Q: What is the target, and what is the starting design?

A: The target is restriction endonuclease subunit S from Escherichia coli, possibly a single domain of it, and the binder is a 122-residue nanobody. All structures and binding effects here are computed, with a model scoring the interface, and none is measured.

Target: MSWPMVSIESVAKVITGKTPPKADPNCFGGNIPFITPSELTDSDYLLKPETTLTEKGLATTKLIPKNSILVCCVGSLGKMAIADLPVATNQQINSVIFDDDKIYYRFGFYALKLLKNDLKKIAPSTT

Starting nanobody: QVQLQESGGGLVQAGGSLRLSCAASGNISSNDPMGWYRQAPGKEREFVASILTPDYTNYADSVKGRFTISRDNAKNTVYLQMNSLKPEDTAVYYCAVRLAPTYSRPEPQEYWGQGTQVTVSS

A model of the two together, with the target as the first chain:
């Protein structure tokens, strides 16, 4: 079986996060969890975030669906977790959204952990 | 592809209550936050309430403690229970949904209902 034969782009979409303008306090303090690398641990799931976004804050970025894989792209590259609810993320996190018709997300999570060296293929082109 | 239909608006005396419903059709899921906005004559549309999950809701300061948002994912329906209504709550109330990205649709999308009139008389 040849795992390296499958590119992540063929079975998933990758969304890079974005931090809302910090100077606008009306973007923060709502109901949308906002994930940074500090919420990614060695466990499979997120820590509860310190920060949330309002709908105004969410409008400046993209919501990430439940069961996506959050991957840190800077510093501690390879830290990752499964989103157990919809979240937003900062720009240091790429979110991997698997094609549900092709890949069960838990399988995708462990496949990504095995292919940690190749995670740069899902990194943003601008980082 | 998504259609939202509000209902439950009407005329009510100050201090009264109304329950708005918003039925969604099309490809939405529990990943897609839903919310209520309102627009009074001569004013900009303003945020009222939103729900992601029962544990993750948000309210405008002007309605906190009086309005409650809830969601029935089996029916693709969001509700707004409006209590202790005031004349300043008079507005057209709009339902909205923001679709989270999926593999097949990586760009977010936003859909709005046509609105339901709420009129609160003194």
């Amino acid at each position: 079986m040849s795992w390296p034969m499958v590119s992540i782009e063929s079975v998933a979409k990758v969304i890079t996060g974005k931090t809302p303008p910090k100077a606008d306090p009306n973007c923060f303090g709502g109901n949308i969890p906002f994930i940074t690398p500090s919420e990614l641990t060695d466990s499979d799931y997120l820590l509860k975030p310190e920060t949330t976004l309002t709908e105004k804050g969410l409008a400046t970025t993209k919501l990430i669906p439940k069961n996506s894989i959050l991957v840190c792209c800077v510093g501690s590259l390879g830290k990752m977790a499964i989103a157990d609810l919809p979240v937003a993320t900062n720009q240091q996190i790429n979110s991997v959204i698997f094609d549900d018709d092709k890949i069960y997300y838990r399988f995708g999570f462990y496949a990504l952990k095995l292919l940690k060296n190749d995670l740069k293929k899902i990194a943003p082109s601008t980082t | 592809q998504v259609q939202l239909q509000e209902s439950g608006g009407g005329l009510v005396q100050a201090g009264g209550s109304l329950r708005l419903s918003c039925a969604a059709s099309g490809n939405i899921s529990s990943n897609d936050p839903m919310g209520w906005y309102r627009q009074a004559p001569g004013k900009e549309r303003e945020f009222v309430a939103s729900i992601l999950t029962p544990d993750y809701t948000n309210y405008a300061d002007s309605v906190k403690g009086r309005f409650t948002i809830s969601r029935d994912n089996a029916k693709n329906t969001v509700y707004l229970q409006m209590n202790s209504l005031k004349p300043e709550d008079t507005a057209v109330y709009y339902c909205a949904v923001r679709l989270a990205p999926t593999y097949s649709r990586p760009e977010p999308q936003e859909y709005w209902g046509q609105g339901t009139q709420v009129t609160v008389s003194s």

Q: How does it sit?

A: Numbering runs sequentially along each chain, without an antibody scheme. In the binder's CDR1, Asn31 and Pro33 meet target loop residues Pro86 and Leu63. CDR2 lies around target Asn31 and the helical Glu55, both hydrogen-bonded by binder Ser50. In CDR3, Arg98 rests against target Leu58 and Ala59, while Tyr103 reaches target Ser10 through Lys13.

Q: What happens with isoleucine in place of the binder's Ser50 and histidine in place of Arg98?

A: Computed binding goes down. Ile50 touches target Asn31 but cannot make serine's hydrogen bonds to it or to Glu55. The shorter His98 only grazes target Leu58 and Leu63. Either loss could be responsible.

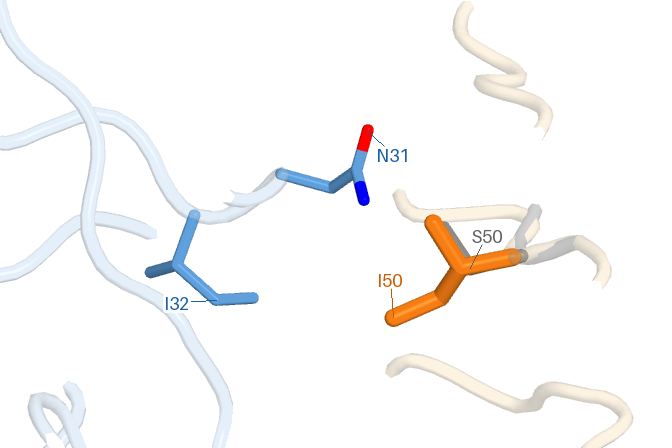
Isoleucine in place of Ser50 near target Asn31 and Ile32, with the old side chain gray, the new one orange and target residues blue. These views use one predicted model apiece and draw its polar contacts as dashes; the text follows the consensus of the predictions, so the two can differ.

Q: And arginine in place of Tyr56, in CDR2?

A: It is predicted to be beneficial, and this becomes the best design so far. Like tyrosine, arginine lies against target Pro33 and Leu85 and hydrogen-bonds to target Asn31 through its backbone. Other packing with that asparagine fades, and binder Leu52 gains target Ile32. These small shifts do not clearly explain the gain.

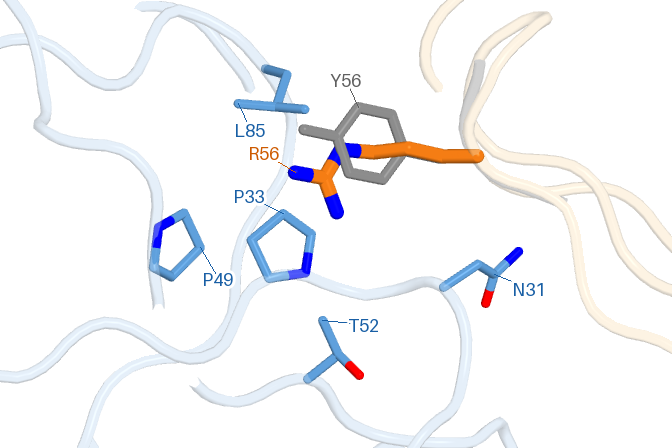
Arginine in place of Tyr56, with target Asn31, Pro33 and Leu85.

Q: What about alanine in place of Ser50 with methionine in place of Arg56?

A: The variant is far inferior by the score. The model cannot place it reliably, so its contacts are unknown. Alanine lacks the hydroxyl that bonded to target Asn31, and methionine lacks arginine's charge; either may matter.

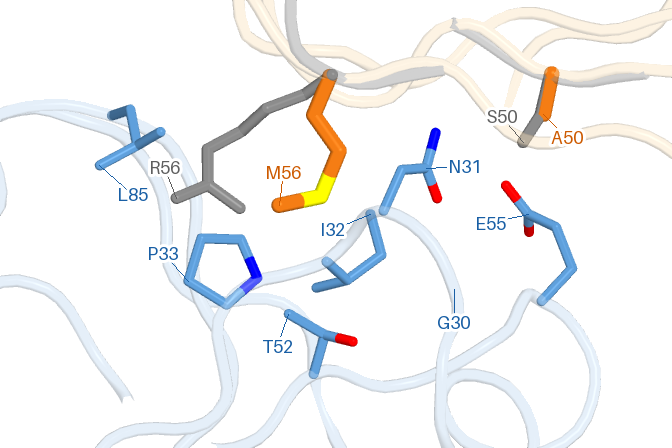
Ala50 and Met56 overlaid on the earlier pose, near target Asn31, Pro33, Glu55 and Leu85.

Q: Suppose the binder has tyrosine in place of Asn31 and phenylalanine in place of Arg56?

A: Computed binding falls sharply. Tyr31 adds contact with target Leu85, and Phe56 still covers target Pro33 and Leu85. But the backbone hydrogen bond from position 56 disappears, as does binder Tyr103's bond to the target Ser10 backbone, suggesting that the rings disturb the wider fit.

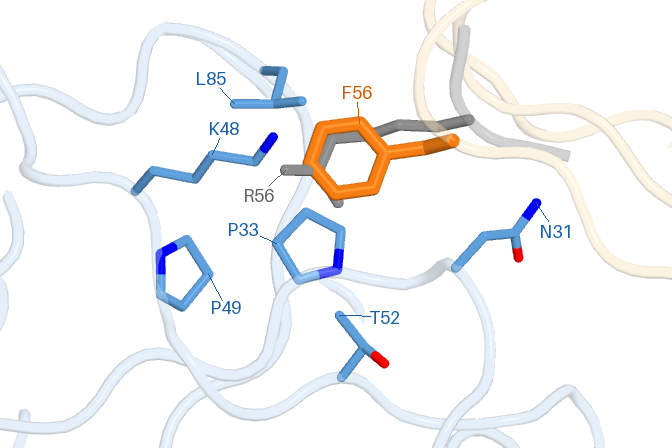
Phenylalanine in place of Arg56, with target Asn31, Pro33 and Leu85.

Q: How does asparagine in place of Ser50 fare with glutamine in place of Thr57?

A: The pair is predicted to be strongly deleterious, and no dependable binding arrangement emerges. Thr57 only brushed target Asn31, whereas Ser50 bonded to it and touched target Glu55. Asparagine may be too bulky there, though the mutations are not separated.

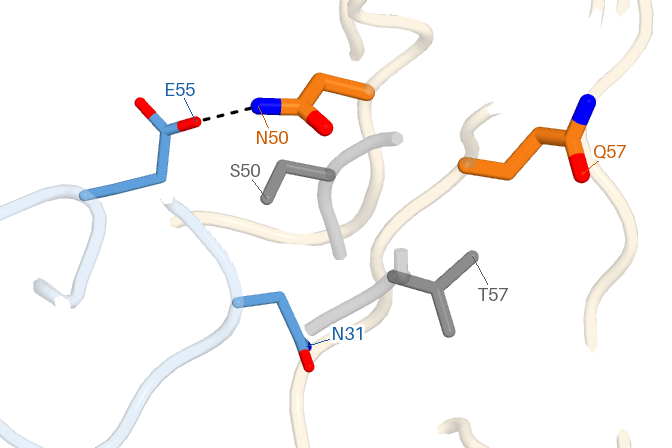
Asn50 and Gln57 in place of serine and threonine, near target Asn31 and Glu55.

Q: What does arginine in place of Leu52 do?

A: Computed binding drops steeply, leaving the pose uncertain. This CDR2 leucine sat against target Ile32 and Pro86, and a long, charged side chain probably suits that nonpolar patch poorly.

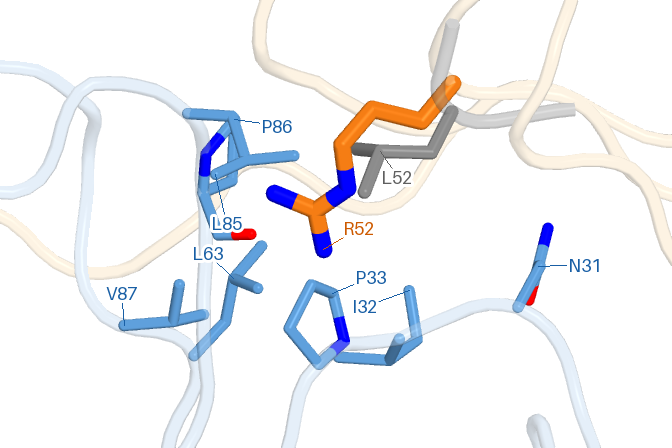
Arginine in place of Leu52, overlaid on the earlier pose near target Ile32 and Pro86.

Q: Next, isoleucine in place of the binder's Pro33 and arginine in place of Ser104?

A: This variant is superior by the score and becomes the best design so far. Ile33 keeps proline's contact with target Leu63 and extends to Ile32 and Glu55. In CDR3, where Ser104 had no consistent partner, arginine forms salt bridges with target Asp99 and Asp101. Binder Asn31 also gains a hydrogen bond to the target Lys66 backbone. Fuller packing and charge pairing could both contribute.

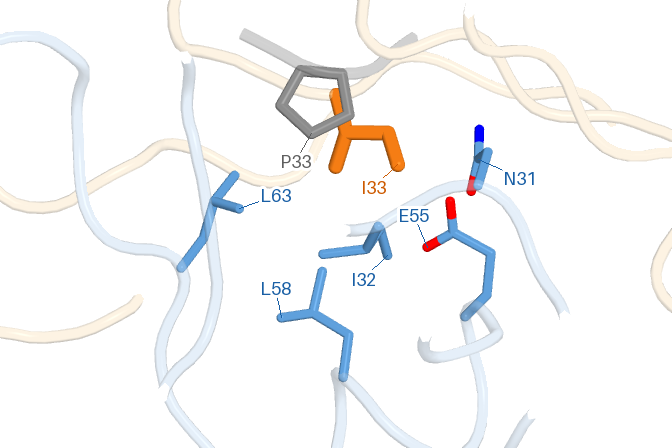
Isoleucine in place of binder Pro33, with target Ile32, Glu55 and Leu63.

Q: What follows from tyrosine in place of Arg56 and leucine in place of Arg98?

A: A large drop in computed binding. Tyr56 retains target Pro33 and Leu85 but loses the backbone bond to target Asn31. Leu98 only skims target Ile32, Leu58 and Leu63, where arginine lay against Leu58 and Ala59. The binder's bond to target Lys66 also goes, so the loss may be spread out.

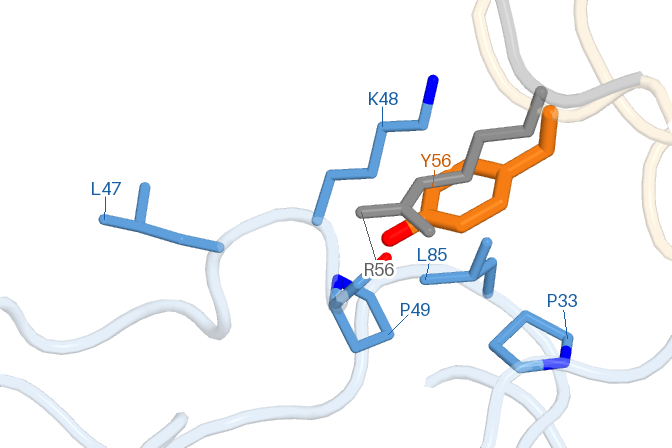
Tyrosine in place of Arg56, with target Pro33 and Leu85.

Q: And threonine in place of Ser30 with lysine in place of Arg56?

A: Together they are predicted to be neutral, so the best design so far stands. Either residue at CDR1 position 30 scarcely reaches target Pro86. Lys56 loses target Pro33 but keeps Leu85 and the backbone bond to target Asn31, suggesting that another long, positive side chain can serve.

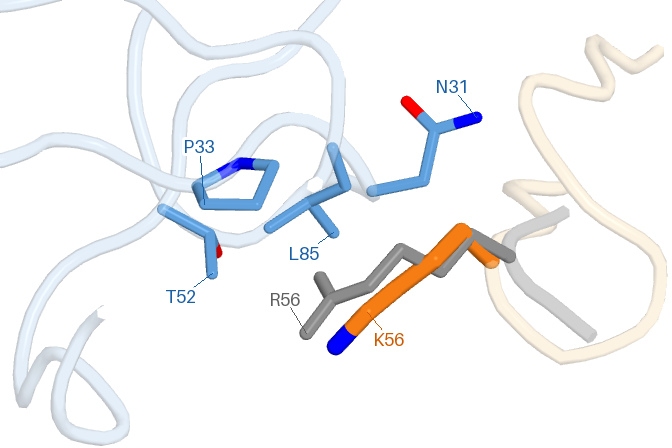
Lysine in place of Arg56, with target Asn31, Pro33 and Leu85.

Q: What about tyrosine in place of Arg56 with glycine in place of Arg104?

A: By the score, this is much inferior. Glycine gives up the salt bridges to target Asp99 and Asp101. Tyr56 touches target Asn31, Pro33, Thr52 and Leu85 but lacks the backbone hydrogen bond. Broader contact by the ring apparently does not make up for the lost polar interactions.

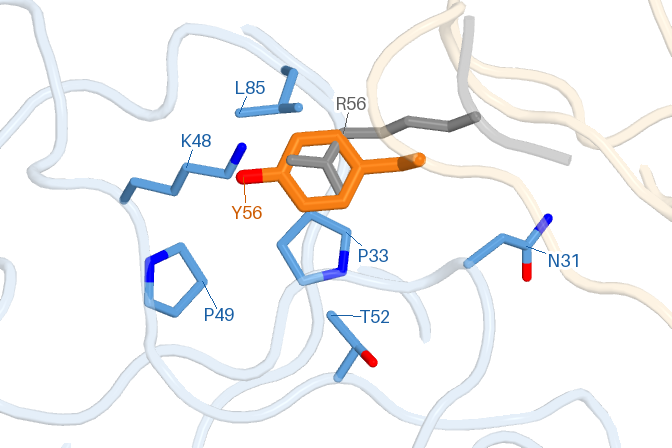
Tyrosine in place of Arg56, with target Asn31, Pro33, Thr52 and Leu85.

Q: What does serine in place of Asn58 do?

A: It is predicted to be highly deleterious. In CDR2, Asn58 lay against target loop residues Gly30 and Asn31, and the shorter serine reaches only Asn31. Reach may matter, but that modest change does not fully explain so large an effect.

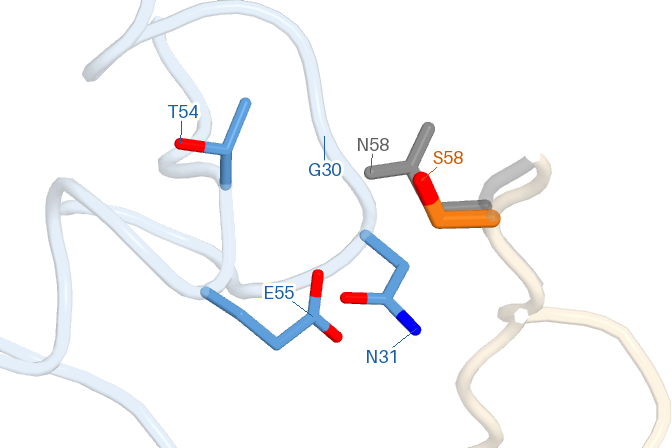
Serine in place of Asn58, with target Gly30, Asn31 and Glu55.

Q: And glutamine in place of the binder's Asn31 with threonine in place of Tyr103?

A: Computed binding goes down a long way. Gln31 preserves the bond to the target Lys66 backbone, though it leaves Pro86. Thr103 keeps target Ala12 and Asp99 but loses Val11, Lys13 and the bond to the Ser10 backbone. Removing the ring seems the likelier cause, although neither mutation appears alone.

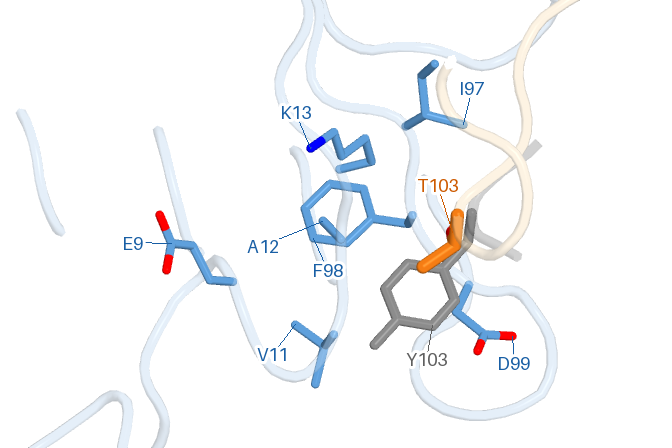
Threonine in place of Tyr103, with target Val11, Ala12, Lys13 and Asp99.

Q: How about tyrosine in place of Arg98 and threonine in place of Pro106, both in CDR3?

A: Computed binding goes up, making this the best design so far. Tyr98 keeps target Leu58, trades Ala59 for Leu63 and hydrogen-bonds to the Leu63 backbone. Thr106 stays against target Lys13 and adds a backbone hydrogen bond to Lys62, possibly helped by having the amide hydrogen that proline lacks. Binder Asn58 also bonds to target Glu55. The credit cannot be divided from this pair.

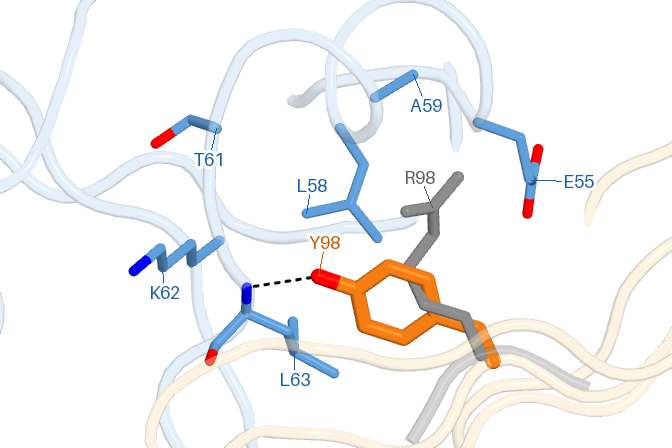
Tyrosine in place of Arg98, with target Leu58, Ala59 and Leu63.

Q: What happens with phenylalanine in place of Tyr98 and lysine in place of Arg104?

A: The variant is markedly inferior by the score. Phe98 makes no lasting target contact, and Lys104 pairs with target Asp101 but not Asp99, perhaps because its charged tip is narrower. Binder Thr106 also loses its bond to target Lys62.

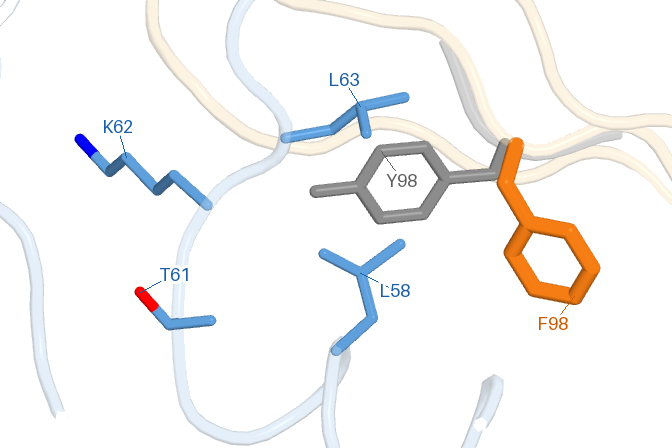
Phenylalanine in place of Tyr98, with target Leu58, Lys62 and Leu63.

Q: And phenylalanine in place of Tyr98 by itself?

A: That is predicted to be strongly deleterious too. Removing just the hydroxyl costs both the bond to the target Leu63 backbone and the contact with Leu58 and Leu63, so the bond probably holds the ring in position. This mutation could account for the previous drop, leaving the effect of Lys104 unresolved.

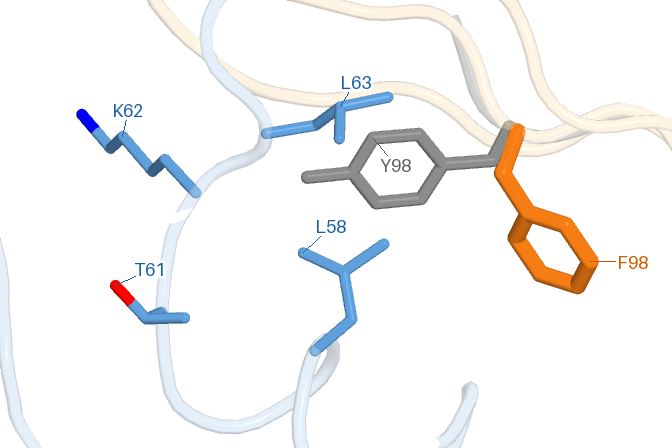
Phenylalanine alone in place of Tyr98, with target Leu58 and Leu63.

Q: What about valine in place of the binder's Asn31 with asparagine in place of Ser50?

A: Computed binding is much lower. Val31 loses target Pro65, Pro86 and the bond to the Lys66 backbone, which its side chain cannot make. Asn50 merely brushes target Glu55, where serine hydrogen-bonded. Binder Tyr37 takes up that glutamate while Phe47 leaves it, suggesting a shifted fit.

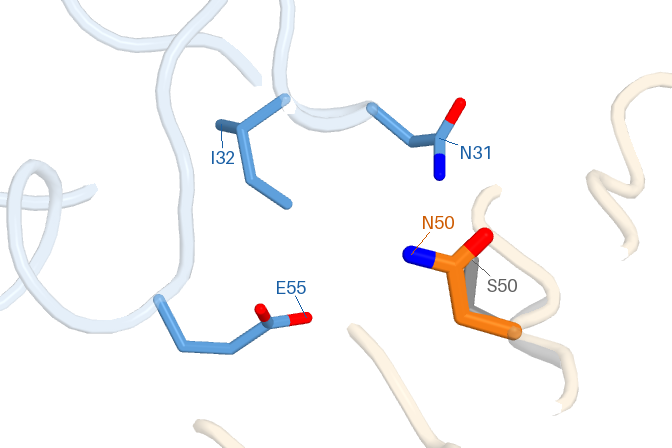
Asparagine in place of Ser50, with target Asn31, Ile32 and Glu55.

Q: And proline in place of Ser50 with leucine in place of Arg56?

A: They are predicted to be severely deleterious, with no trustworthy pose to inspect. Proline removes the hydroxyl that bonded to target Glu55 and may distort the binder's backbone. Leucine lacks the length and charge that arginine had beside target Asn31, Pro33 and Leu85.

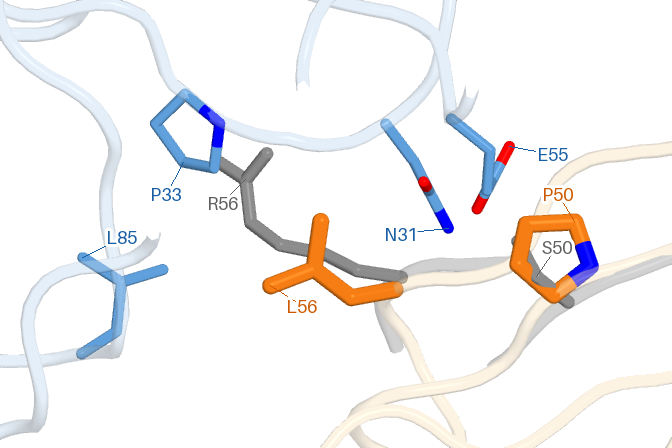
Pro50 and Leu56 overlaid on the earlier pose, near target Asn31, Pro33, Glu55 and Leu85.

Q: What does histidine in place of Leu52 do?

A: It is inferior by the score. Histidine touches target Pro86 just as leucine does, so the contacts offer no explanation. Together with the arginine result, it suggests that this spot prefers a nonpolar side chain.

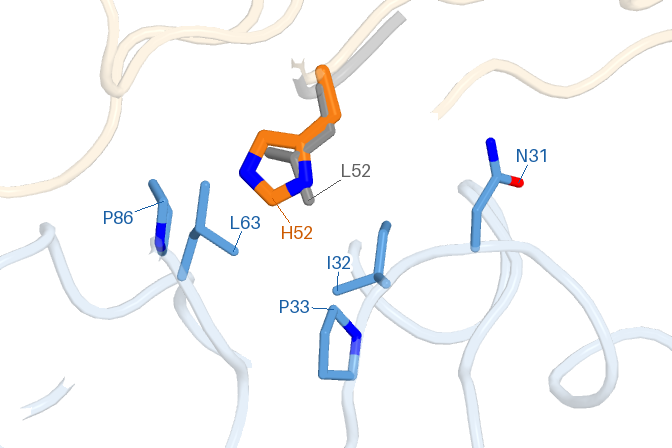
Histidine in place of Leu52, with target Ile32, Leu63 and Pro86.

Q: Which design is best overall?

A: The one carrying Ile33, Arg56, Tyr98, Arg104 and Thr106. Its computed binding is far above that of the start, and its interface is modelled with confidence.

Final nanobody: QVQLQESGGGLVQAGGSLRLSCAASGNISSNDIMGWYRQAPGKEREFVASILTPDRTNYADSVKGRFTISRDNAKNTVYLQMNSLKPEDTAVYYCAVYLAPTYRRTEPQEYWGQGTQVTVSS

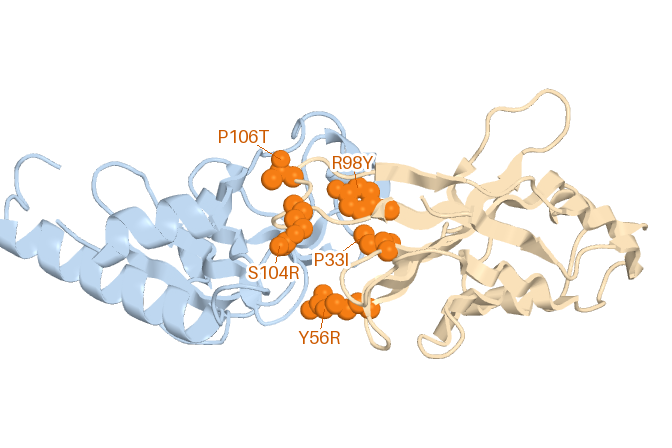
The final complex, with the target pale blue, the binder pale orange and side chains that differ from the start as orange spheres.

Q: What does this target want from a binder?

A: In CDR3, the predictions favor tyrosine at 98, its ring against target Leu58 and Leu63 and its hydroxyl bonded to the backbone. They also favor Tyr103 along target Ser10 to Lys13, Arg104 facing target Asp99 and Asp101, and Thr106 beside target Lys13 and Lys62, though these three are only ever changed in pairs with other mutations.

In CDR2, they favor small, polar Ser50 and the longer Asn58 around target Asn31 and Glu55, nonpolar Leu52 against target Pro86, and a long, positive side chain at 56. In CDR1, the favored design has Asn31 bonding to the target Lys66 backbone and Ile33 against target Ile32 and Leu63.

The clearest things to avoid, each predicted to be deleterious alone, are phenylalanine at 98, serine at 58, and arginine or histidine at 52. Replacing Ser50 or putting an uncharged residue in place of Arg56 also accompanies lower computed binding every time, but always alongside a second mutation.